The target was a PatG domain-containing protein from Gammaproteobacteria.

Target sequence: MTMQIQQTVNNPVAPTITQRVLETLDESKSADISPPDQINYPPTQEYIYVVGHVNAHFPNLSVEKEFYQACVLTGVDVSSIKSVDDDVALAKLNQDAELNPLLFKGLGQPQNEYVAREMNWLLSNVDNNEVYTLITDSEDSMRQFVAALGLETQPVILIGQMMQDSRVLVSNLIPCDSTPVNKAHLESQNSNMKELVEEIRSLNNNNGIRNEDRALNYTLYNNSKVFSESYNLCFNPNPSGPNPNGYQLVNVEVVTDWSGDRLVSKMIFNYQGINTGAKQSWYSTVDVTGEYPFTLAEWKRFLPQY

Starting minibinder: MEELSYSFMKEDKEKQEELRKKRDEFLEKYLTEDTELIVMTTIMEDEDGEKGYLVNFFISPTLEERKRMR

Backbone model:
Amino acid sequence: MTMQIQQTVNNPVAPTITQRVLETLDESKSADISPPDQINYPPTQEYIYVVGHVNAHFPNLSVEKEFYQACVLTGVDVSSIKSVDDDVALAKLNQDAELNPLLFKGLGQPQNEYVAREMNWLLSNVDNNEVYTLITDSEDSMRQFVAALGLETQPVILIGQMMQDSRVLVSNLIPCDSTPVNKAHLESQNSNMKELVEEIRSLNNNNGIRNEDRALNYTLYNNSKVFSESYNLCFNPNPSGPNPNGYQLVNVEVVTDWSGDRLVSKMIFNYQGINTGAKQSWYSTVDVTGEYPFTLAEWKRFLPQY
Amino acid sequence: MEELSYSFMKEDKEKQEELRKKRDEFLEKYLTEDTELIVMTTIMEDEDGEKGYLVNFFISPTLEERKRMR
């Protein structure tokens, strides 16, 4: 049966965010046992958890020529990526996944260490907009970063910190293919599940800097239960039940709030029964306090009080 | 990680007292020096449009303990 991620939800993360819940003061005032009151917020850090593609621009033709000459002298064949125009060559590399590893493999050679430092390293989001300039904190970190890119498939999840000069200090790269959702649901070649994953994952079209974005991006790649349960709602309805044609996902609302020194996001998945209009909601909860998010609640029914 | 979740309407004082009791039992059982309490409250609407609350309590490792586990 046809599964539909609601087409009217083209930007489901931001515009549909449910307003914040009531403050936690009622909890702290009424509790006999409570956490310590003097929890300072962590230092202000803008963490990045974004899905996209890493690319690199040569700063000028002179550096590009040095790269090719160094590769020729050491027998590394990068001839398929040569161009007389830096912008054209980079655009082709970003669009041709077979060429990205070759460029990064060349940049990983010891004779090209200077070239790797001189490149303009960029992350493009899933819309192919270059949104971040990437840096590392040492020559050893740059070497490891380039080596990883030479071995990894794209797209990737980029984990890092936004610096005061608007560059992103890279902490980690995770290939999307290696994530729990890919391992759980995409290796079996179930075409309905693949379609479902692709449609729900379109919510990764964000720059991964807002806490809601980080929580959602983390969930889309690490919470396999979101997809297995969505599959059952959309494709395995109870034929004798009140919604025999199944459900469609209408939108995802994200609520983020502090609890002491913890920053927590709840993602509420809102479904609607096909032909019945019946509403059903489920949620996942993620801690996004630190650089690496983690799940607090994997999948729970979001019910009104009865 | 341990979770206790509870919902009630705004003016339901009996449910609020029940929640308080369940929370205290939950904290006594699970809260240690290596864990901390996370509380999240979300506004809900019932079928009549009346507002209520969903309260989630999580007992999670502290951030310091979490770093050591990684």

All structures and binding outcomes described here were computed, and none was measured.

## Variant 1: M44N

With M44N, computed binding went down from that of the starting design, which remained the running best. Met44, on the binder's second strand, had rested against target Phe302, Leu303 and Pro304, whereas asparagine reached only Phe302. A shorter, polar side chain probably covered this nonpolar patch less well.

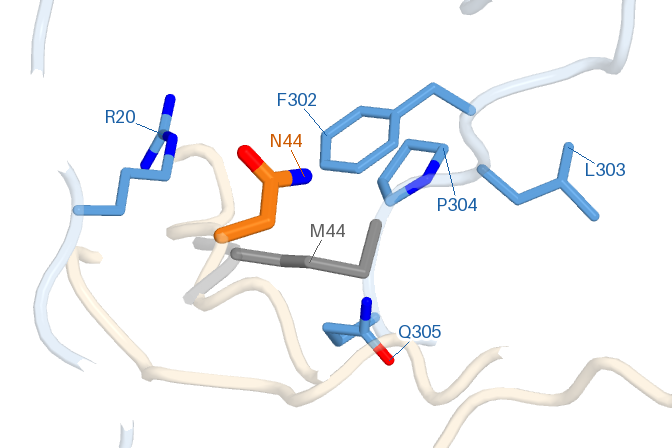
M44N is shown near target Phe302, Leu303 and Pro304, with the old side chain gray, the new one orange and target residues blue. In every panel, a dashed line is a polar contact in that particular model; only those that persist from model to model count as bonds in the text.

## Variant 2: I43L/D48N

I43L/D48N was predicted to boost binding and became the running best. On the binder's second strand, Ile43 had grazed target Arg20 and Phe302, while leucine grazed target Leu25. Binder loop position 48 made no lasting contact before or after.

Elsewhere, binder Lys15 gained a hydrogen bond to the backbone of target Tyr306, binder Met44 traded target Leu303 and Pro304 for Ile268, and binder Thr42 left target Phe302. The benefit may have been indirect, and this variant alone could not assign it to either replacement.

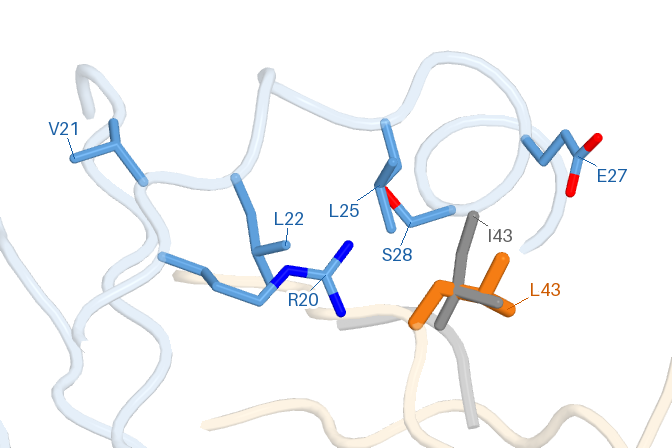
I43L is shown with target Arg20, Leu25 and their neighbors.

## Variant 3: T62V

T62V sent computed binding sharply down and was discarded. Thr62, in a binder loop, had only brushed target Arg262, yet the valine variant could not be placed reliably on the target. Valine has a methyl group where threonine has a hydroxyl, so the loop may have needed that polar group. The target contacts did not explain so large a loss.

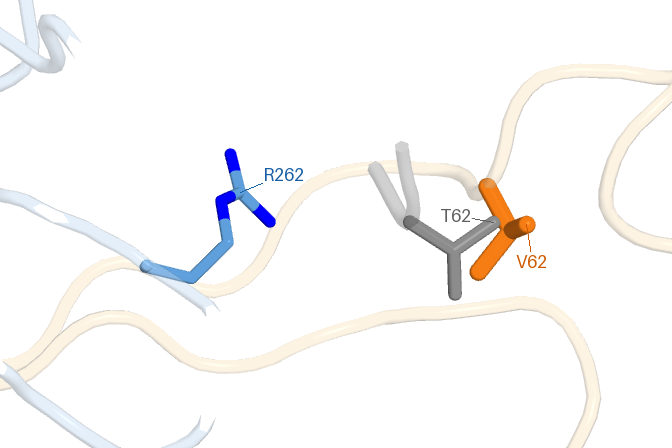
T62V is overlaid on the earlier design's pose beside target Arg262.

## Variant 4: F58Q

F58Q was predicted to diminish binding greatly, so phenylalanine stayed. From the binder's third strand, Phe58 had lain against target Thr285, Leu296 and Ala297. With glutamine, no dependable bound arrangement emerged. A flexible, polar amide was probably a poor substitute for a broad ring on this largely nonpolar surface.

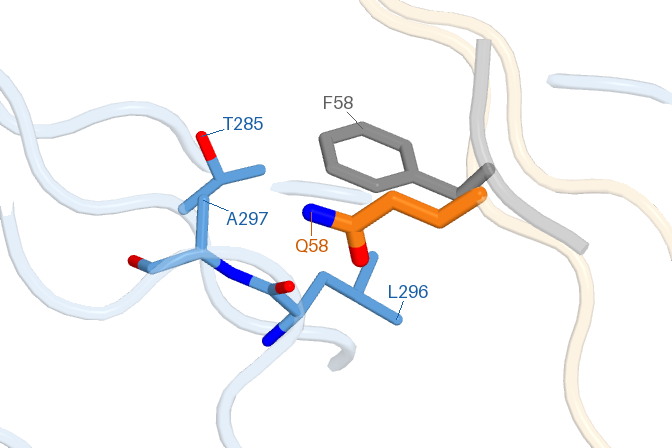
F58Q is superimposed on the earlier pose with target Thr285, Leu296 and Ala297.

## Variant 5: P61N

Computed binding went far down with P61N, and the running best stood. Pro61, in the loop after the binder's third strand, had formed a backbone hydrogen bond with target Arg262. The variant's position on the target was uncertain. Proline restricts the backbone, so it may have held the loop in a shape suited to that bond.

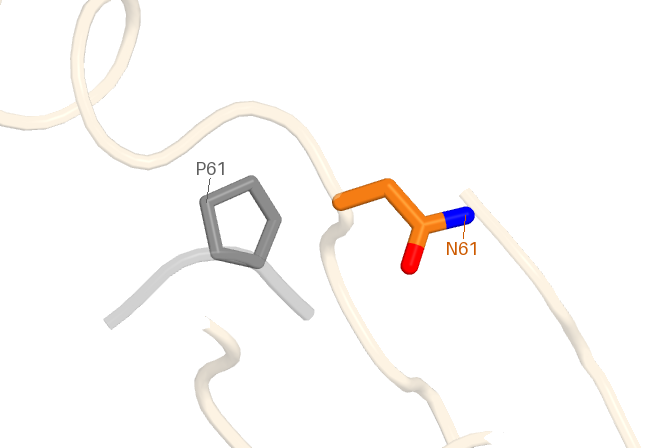
P61N is laid onto the earlier pose, with no target residue near enough to draw.

## Variant 6: L43I

The reversion L43I was predicted to diminish binding. Isoleucine sat more firmly against target Leu25 than leucine had, and binder Thr42 and Met44 returned to their starting contacts, with Met44 leaving target Ile268. Binder Ser7 and Lys15 lost hydrogen bonds to the target backbone at Leu303 and Tyr306, respectively.

Because binder Asn48 was unchanged, this comparison isolated a preference for Leu43, which was retained. Isoleucine branches closer to the backbone and may have seated the strand less favorably for contacts elsewhere.

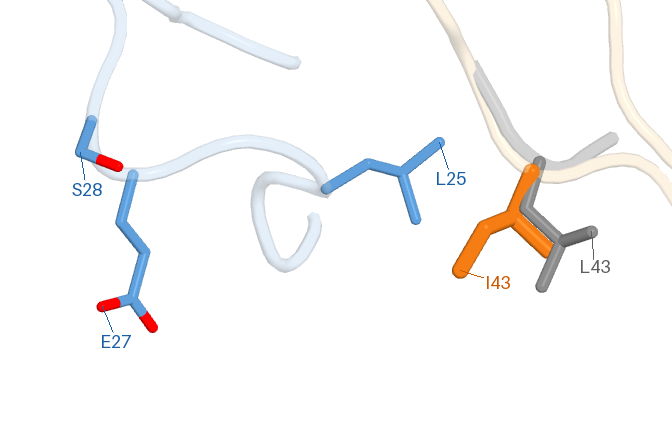
L43I is shown beside target Leu25, Glu27 and Ser28.

## Variant 7: I38D

I38D brought computed binding steeply down and was not kept. Ile38, on the binder's second strand, had nestled against target Arg262 and Leu296, while the aspartate variant had no well-defined placement. Although aspartate can pair with arginine, this position more likely needed to cover the leucine and the hydrocarbon stem of the arginine, where burying a charge would be costly.

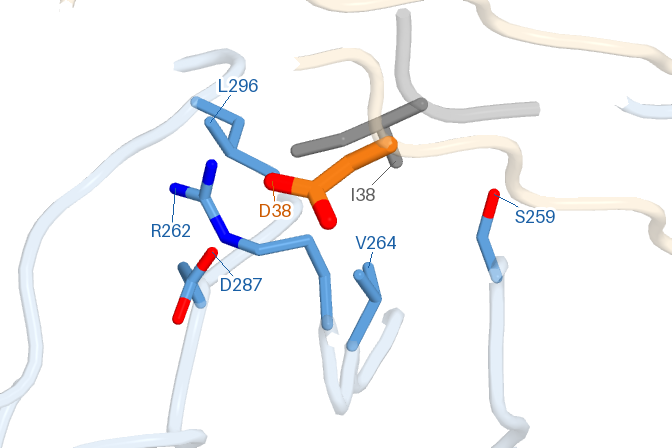
I38D is overlaid on the earlier pose near target Arg262, Val264, Asp287 and Leu296.

## Variant 8: G52Q

Computed binding went up with G52Q, which joined I43L/D48N in the running best. Gly52, on the binder's third strand, had made no persistent contact. Glutamine lay against target Pro304 and hydrogen-bonded to the backbone of target Gln305. Binder Asn56 also settled against target Tyr283, although binder Lys15 lost its bond to target Tyr306. Glutamine's reach and amide tip probably suited this target loop, and replacing glycine may also have steadied the strand.

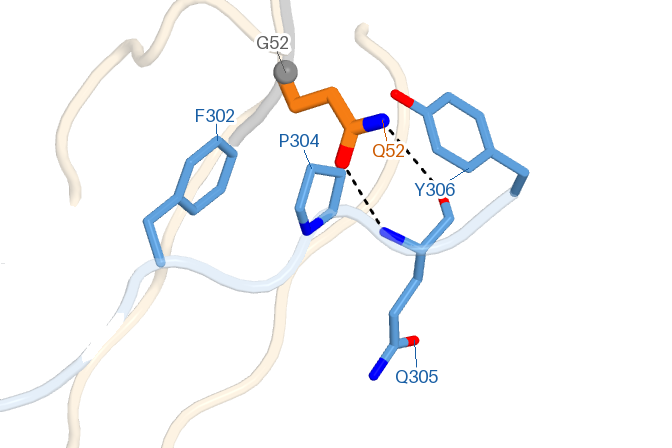
G52Q is shown with target Phe302, Pro304, Gln305 and Tyr306.

## Variant 9: D46W

D46W was predicted to diminish binding severely and was set aside. Asp46, on the binder's second strand, had contacted target Pro304 and hydrogen-bonded to target Tyr306, whereas tryptophan merely skimmed target Gln305. The binder shifted, its Ser7 lost hydrogen bonds to the target backbone at Leu303 and Gln305, and its Thr42 no longer pressed against target Lys266. The bulky ring apparently could not fit where the small polar group had.

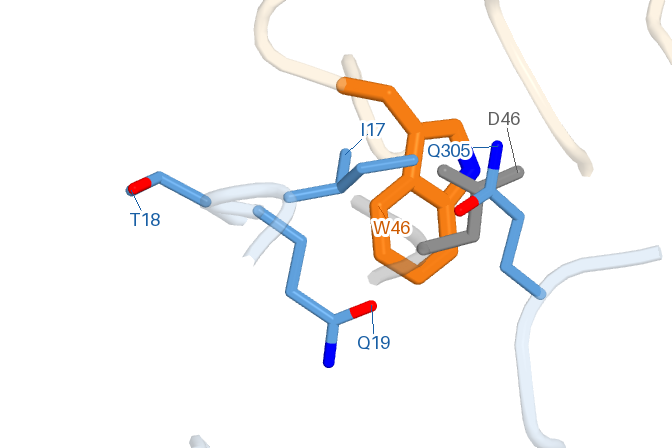
D46W is shown near target Ile17, Thr18, Gln19 and Gln305, with the old binder laid onto the new pose.

## Variant 10: I38M/M40Y

With I38M/M40Y, computed binding went far down, and neither replacement was carried forward. On the binder's second strand, Ile38 had contacted target Arg262 and Leu296, and Met40 had fitted against target Val255, Val264 and Lys266. No trustworthy complex was obtained for the variant. Tyrosine may have crowded the valines, or methionine may have lacked isoleucine's compact fit, but the effects could not be separated.

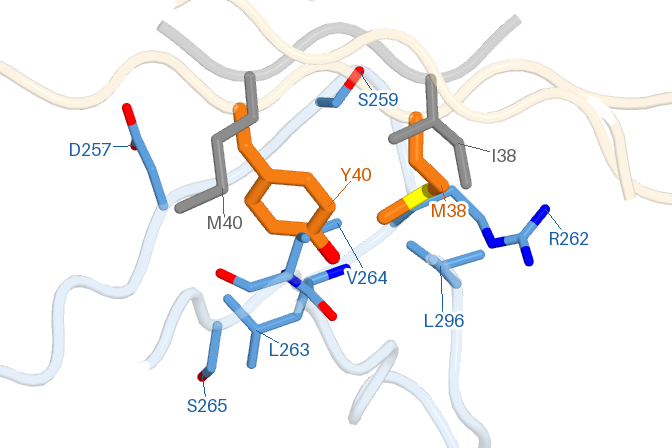
I38M/M40Y is superimposed on the earlier pose near target Arg262, Val264 and Leu296.

## Variant 11: F8Y

F8Y left computed binding about level and was not adopted. Phe8, on the binder's first strand, had no sustained target contact, and tyrosine only just reached target Gln305. Binder Ser7 lost its bond to that residue's backbone, and binder Arg66 came near the similarly charged target Arg262. Position 8 seemed peripheral enough to accept an added hydroxyl.

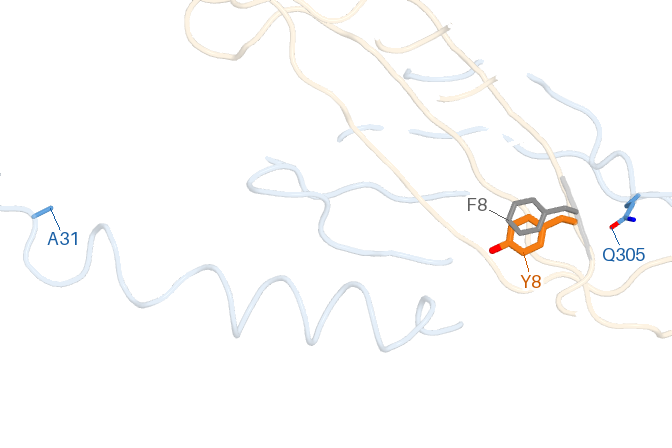
F8Y is shown with target Ala31 and Gln305.

## Variant 12: S60T

S60T made little difference to predicted binding, so serine remained. Ser60, on the binder's third strand, had hydrogen-bonded to target Arg262, while threonine made only glancing contact with target Arg262, Phe294 and Leu296. Binder Ser7 again lost its bond to target Gln305. These hydrogen bonds may have contributed little, or the added methyl group may have offset their loss.

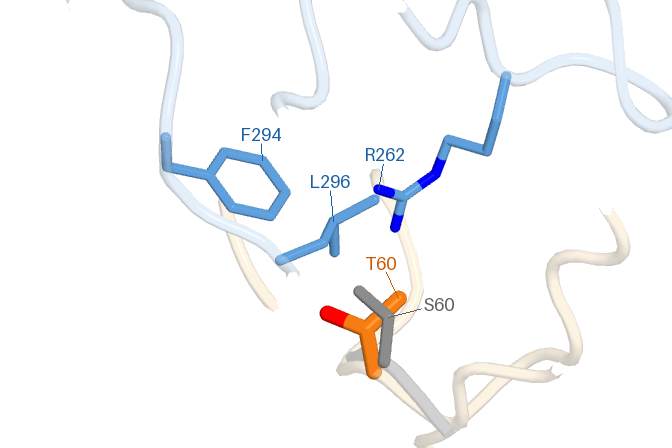
S60T is shown beside target Arg262, Phe294 and Leu296.

## Variant 13: M40Y/Q52F

M40Y/Q52F was predicted to diminish binding greatly and was dropped. Binder Met40 had covered target Val255, Val264 and Lys266, and binder Gln52 had engaged target Pro304 and Gln305. The variant could not be positioned with confidence. Phenylalanine lacks glutamine's hydrogen-bonding amide, which may have mattered. Another large loss involving M40Y also cast suspicion on tyrosine, though it had not been tested alone.

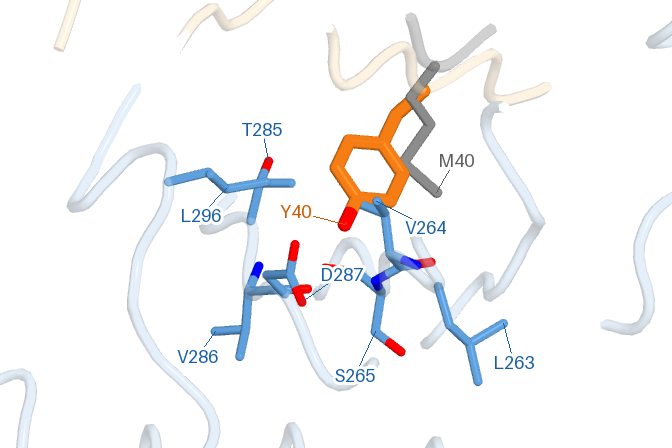
M40Y is overlaid on the earlier pose near target Val264, Thr285 and Leu296.

## Variant 14: I38Y/R66F

Computed binding went down heavily with I38Y/R66F, leaving the running best unchanged. Binder Ile38 had rested on target Arg262 and Leu296, and Arg66, in the binder's second helix, had lain against target Phe294. The new complex was too uncertain to interpret. A need for compact, nonpolar isoleucine would fit the aspartate, methionine and tyrosine results at position 38, but R66F could also have caused this loss.

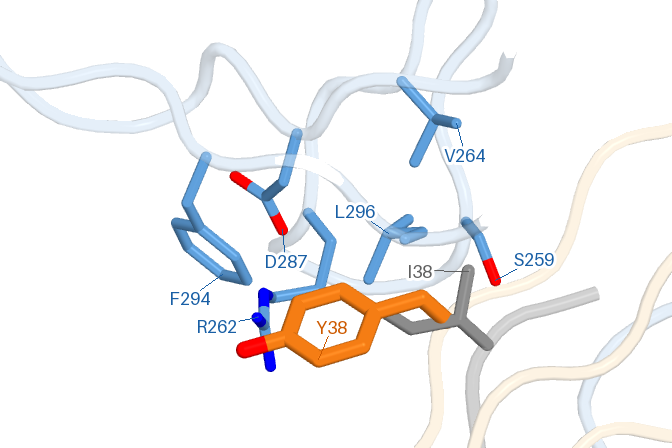
I38Y is laid onto the earlier pose near target Arg262, Phe294 and Leu296.

## Variant 15: N56E/S60T

Under N56E/S60T, computed binding held roughly steady, and the pair was not kept. Asn56, on the binder's third strand, had hydrogen-bonded to target Lys266 and Tyr283. Glutamate instead formed a salt bridge with Lys266, lay against Tyr283 and target Thr285, and hydrogen-bonded to the latter.

Binder Thr60 brushed target Leu296 and lacked serine's bond to target Arg262. Binder Thr42 lost its hydrogen bond to Lys266, and binder Arg66 approached the like charge of Arg262. Since S60T alone had been neutral, glutamate probably exchanged one workable polar network for another.

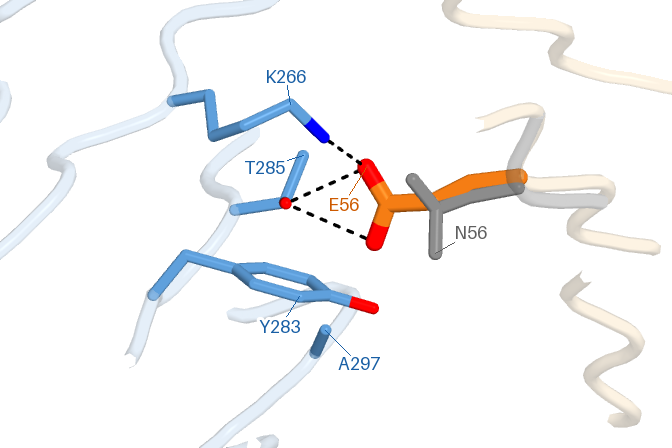
N56E is shown with target Lys266, Tyr283, Thr285 and Ala297.

## Variant 16: E36R

E36R was predicted to diminish binding sharply and was rejected. Glu36, on the binder's second strand, had lain against target Arg262 and formed a salt bridge with it, despite the nearby negative charge of target Asp261. With arginine, no reliable binding geometry was found. Reversing the charge probably turned attraction to Arg262 into repulsion that Asp261 could not offset.

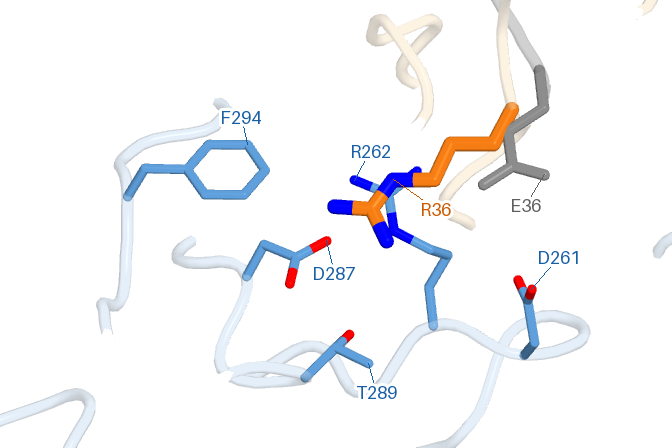
E36R is superimposed on the earlier pose near target Asp261, Arg262 and Asp287.

## Final design

The overall best was variant 8, carrying I43L/D48N/G52Q. Its computed binding was far above that of the start, and its interface was predicted with confidence.

Final sequence: MEELSYSFMKEDKEKQEELRKKRDEFLEKYLTEDTELIVMTTLMEDENGEKQYLVNFFISPTLEERKRMR

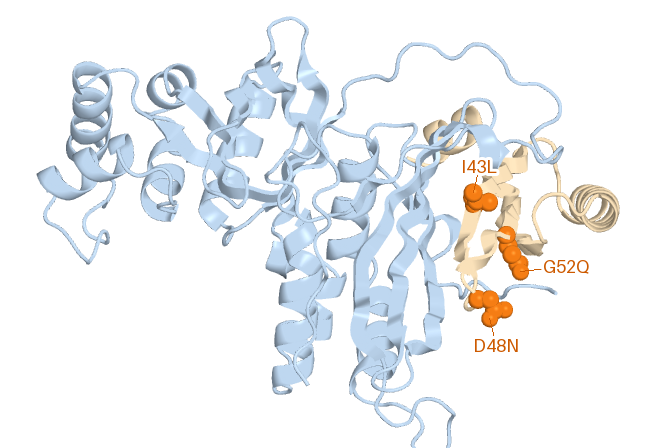
The final complex is shown with the target pale blue, the binder pale orange and side chains that differ from the start as orange spheres.

## What this target wants from a binder

The predictions favored a nonpolar core on the binder's second and third strands: compact Ile38 against target Arg262 and Leu296, aromatic Phe58 over target Thr285, Leu296 and Ala297, and long Met44 against target Ile268 and Phe302. A polar or charged replacement at each lowered computed binding. Binder Met40 and Leu54 completed this surface, though the former was changed only in pairs and the latter never.

Around target Arg262, the predictions favored an acidic side chain at binder position 36 and a loop retaining Pro61 and Thr62. Along target Pro304 to Tyr306, they favored hydrogen-bonding side chains, as supplied by binder Asp46 and Gln52. Leucine was preferred to isoleucine at binder position 43, while the contribution of Asn48 remained unresolved. F8Y, S60T and N56E/S60T were tolerated without gain.

The predictions argued against polar groups in the core, a positive charge at binder position 36, a bulky ring at 46, and the loop replacements P61N and T62V. Less certainly, because the evidence came from paired replacements, they also argued against tyrosine at binder positions 38 and 40.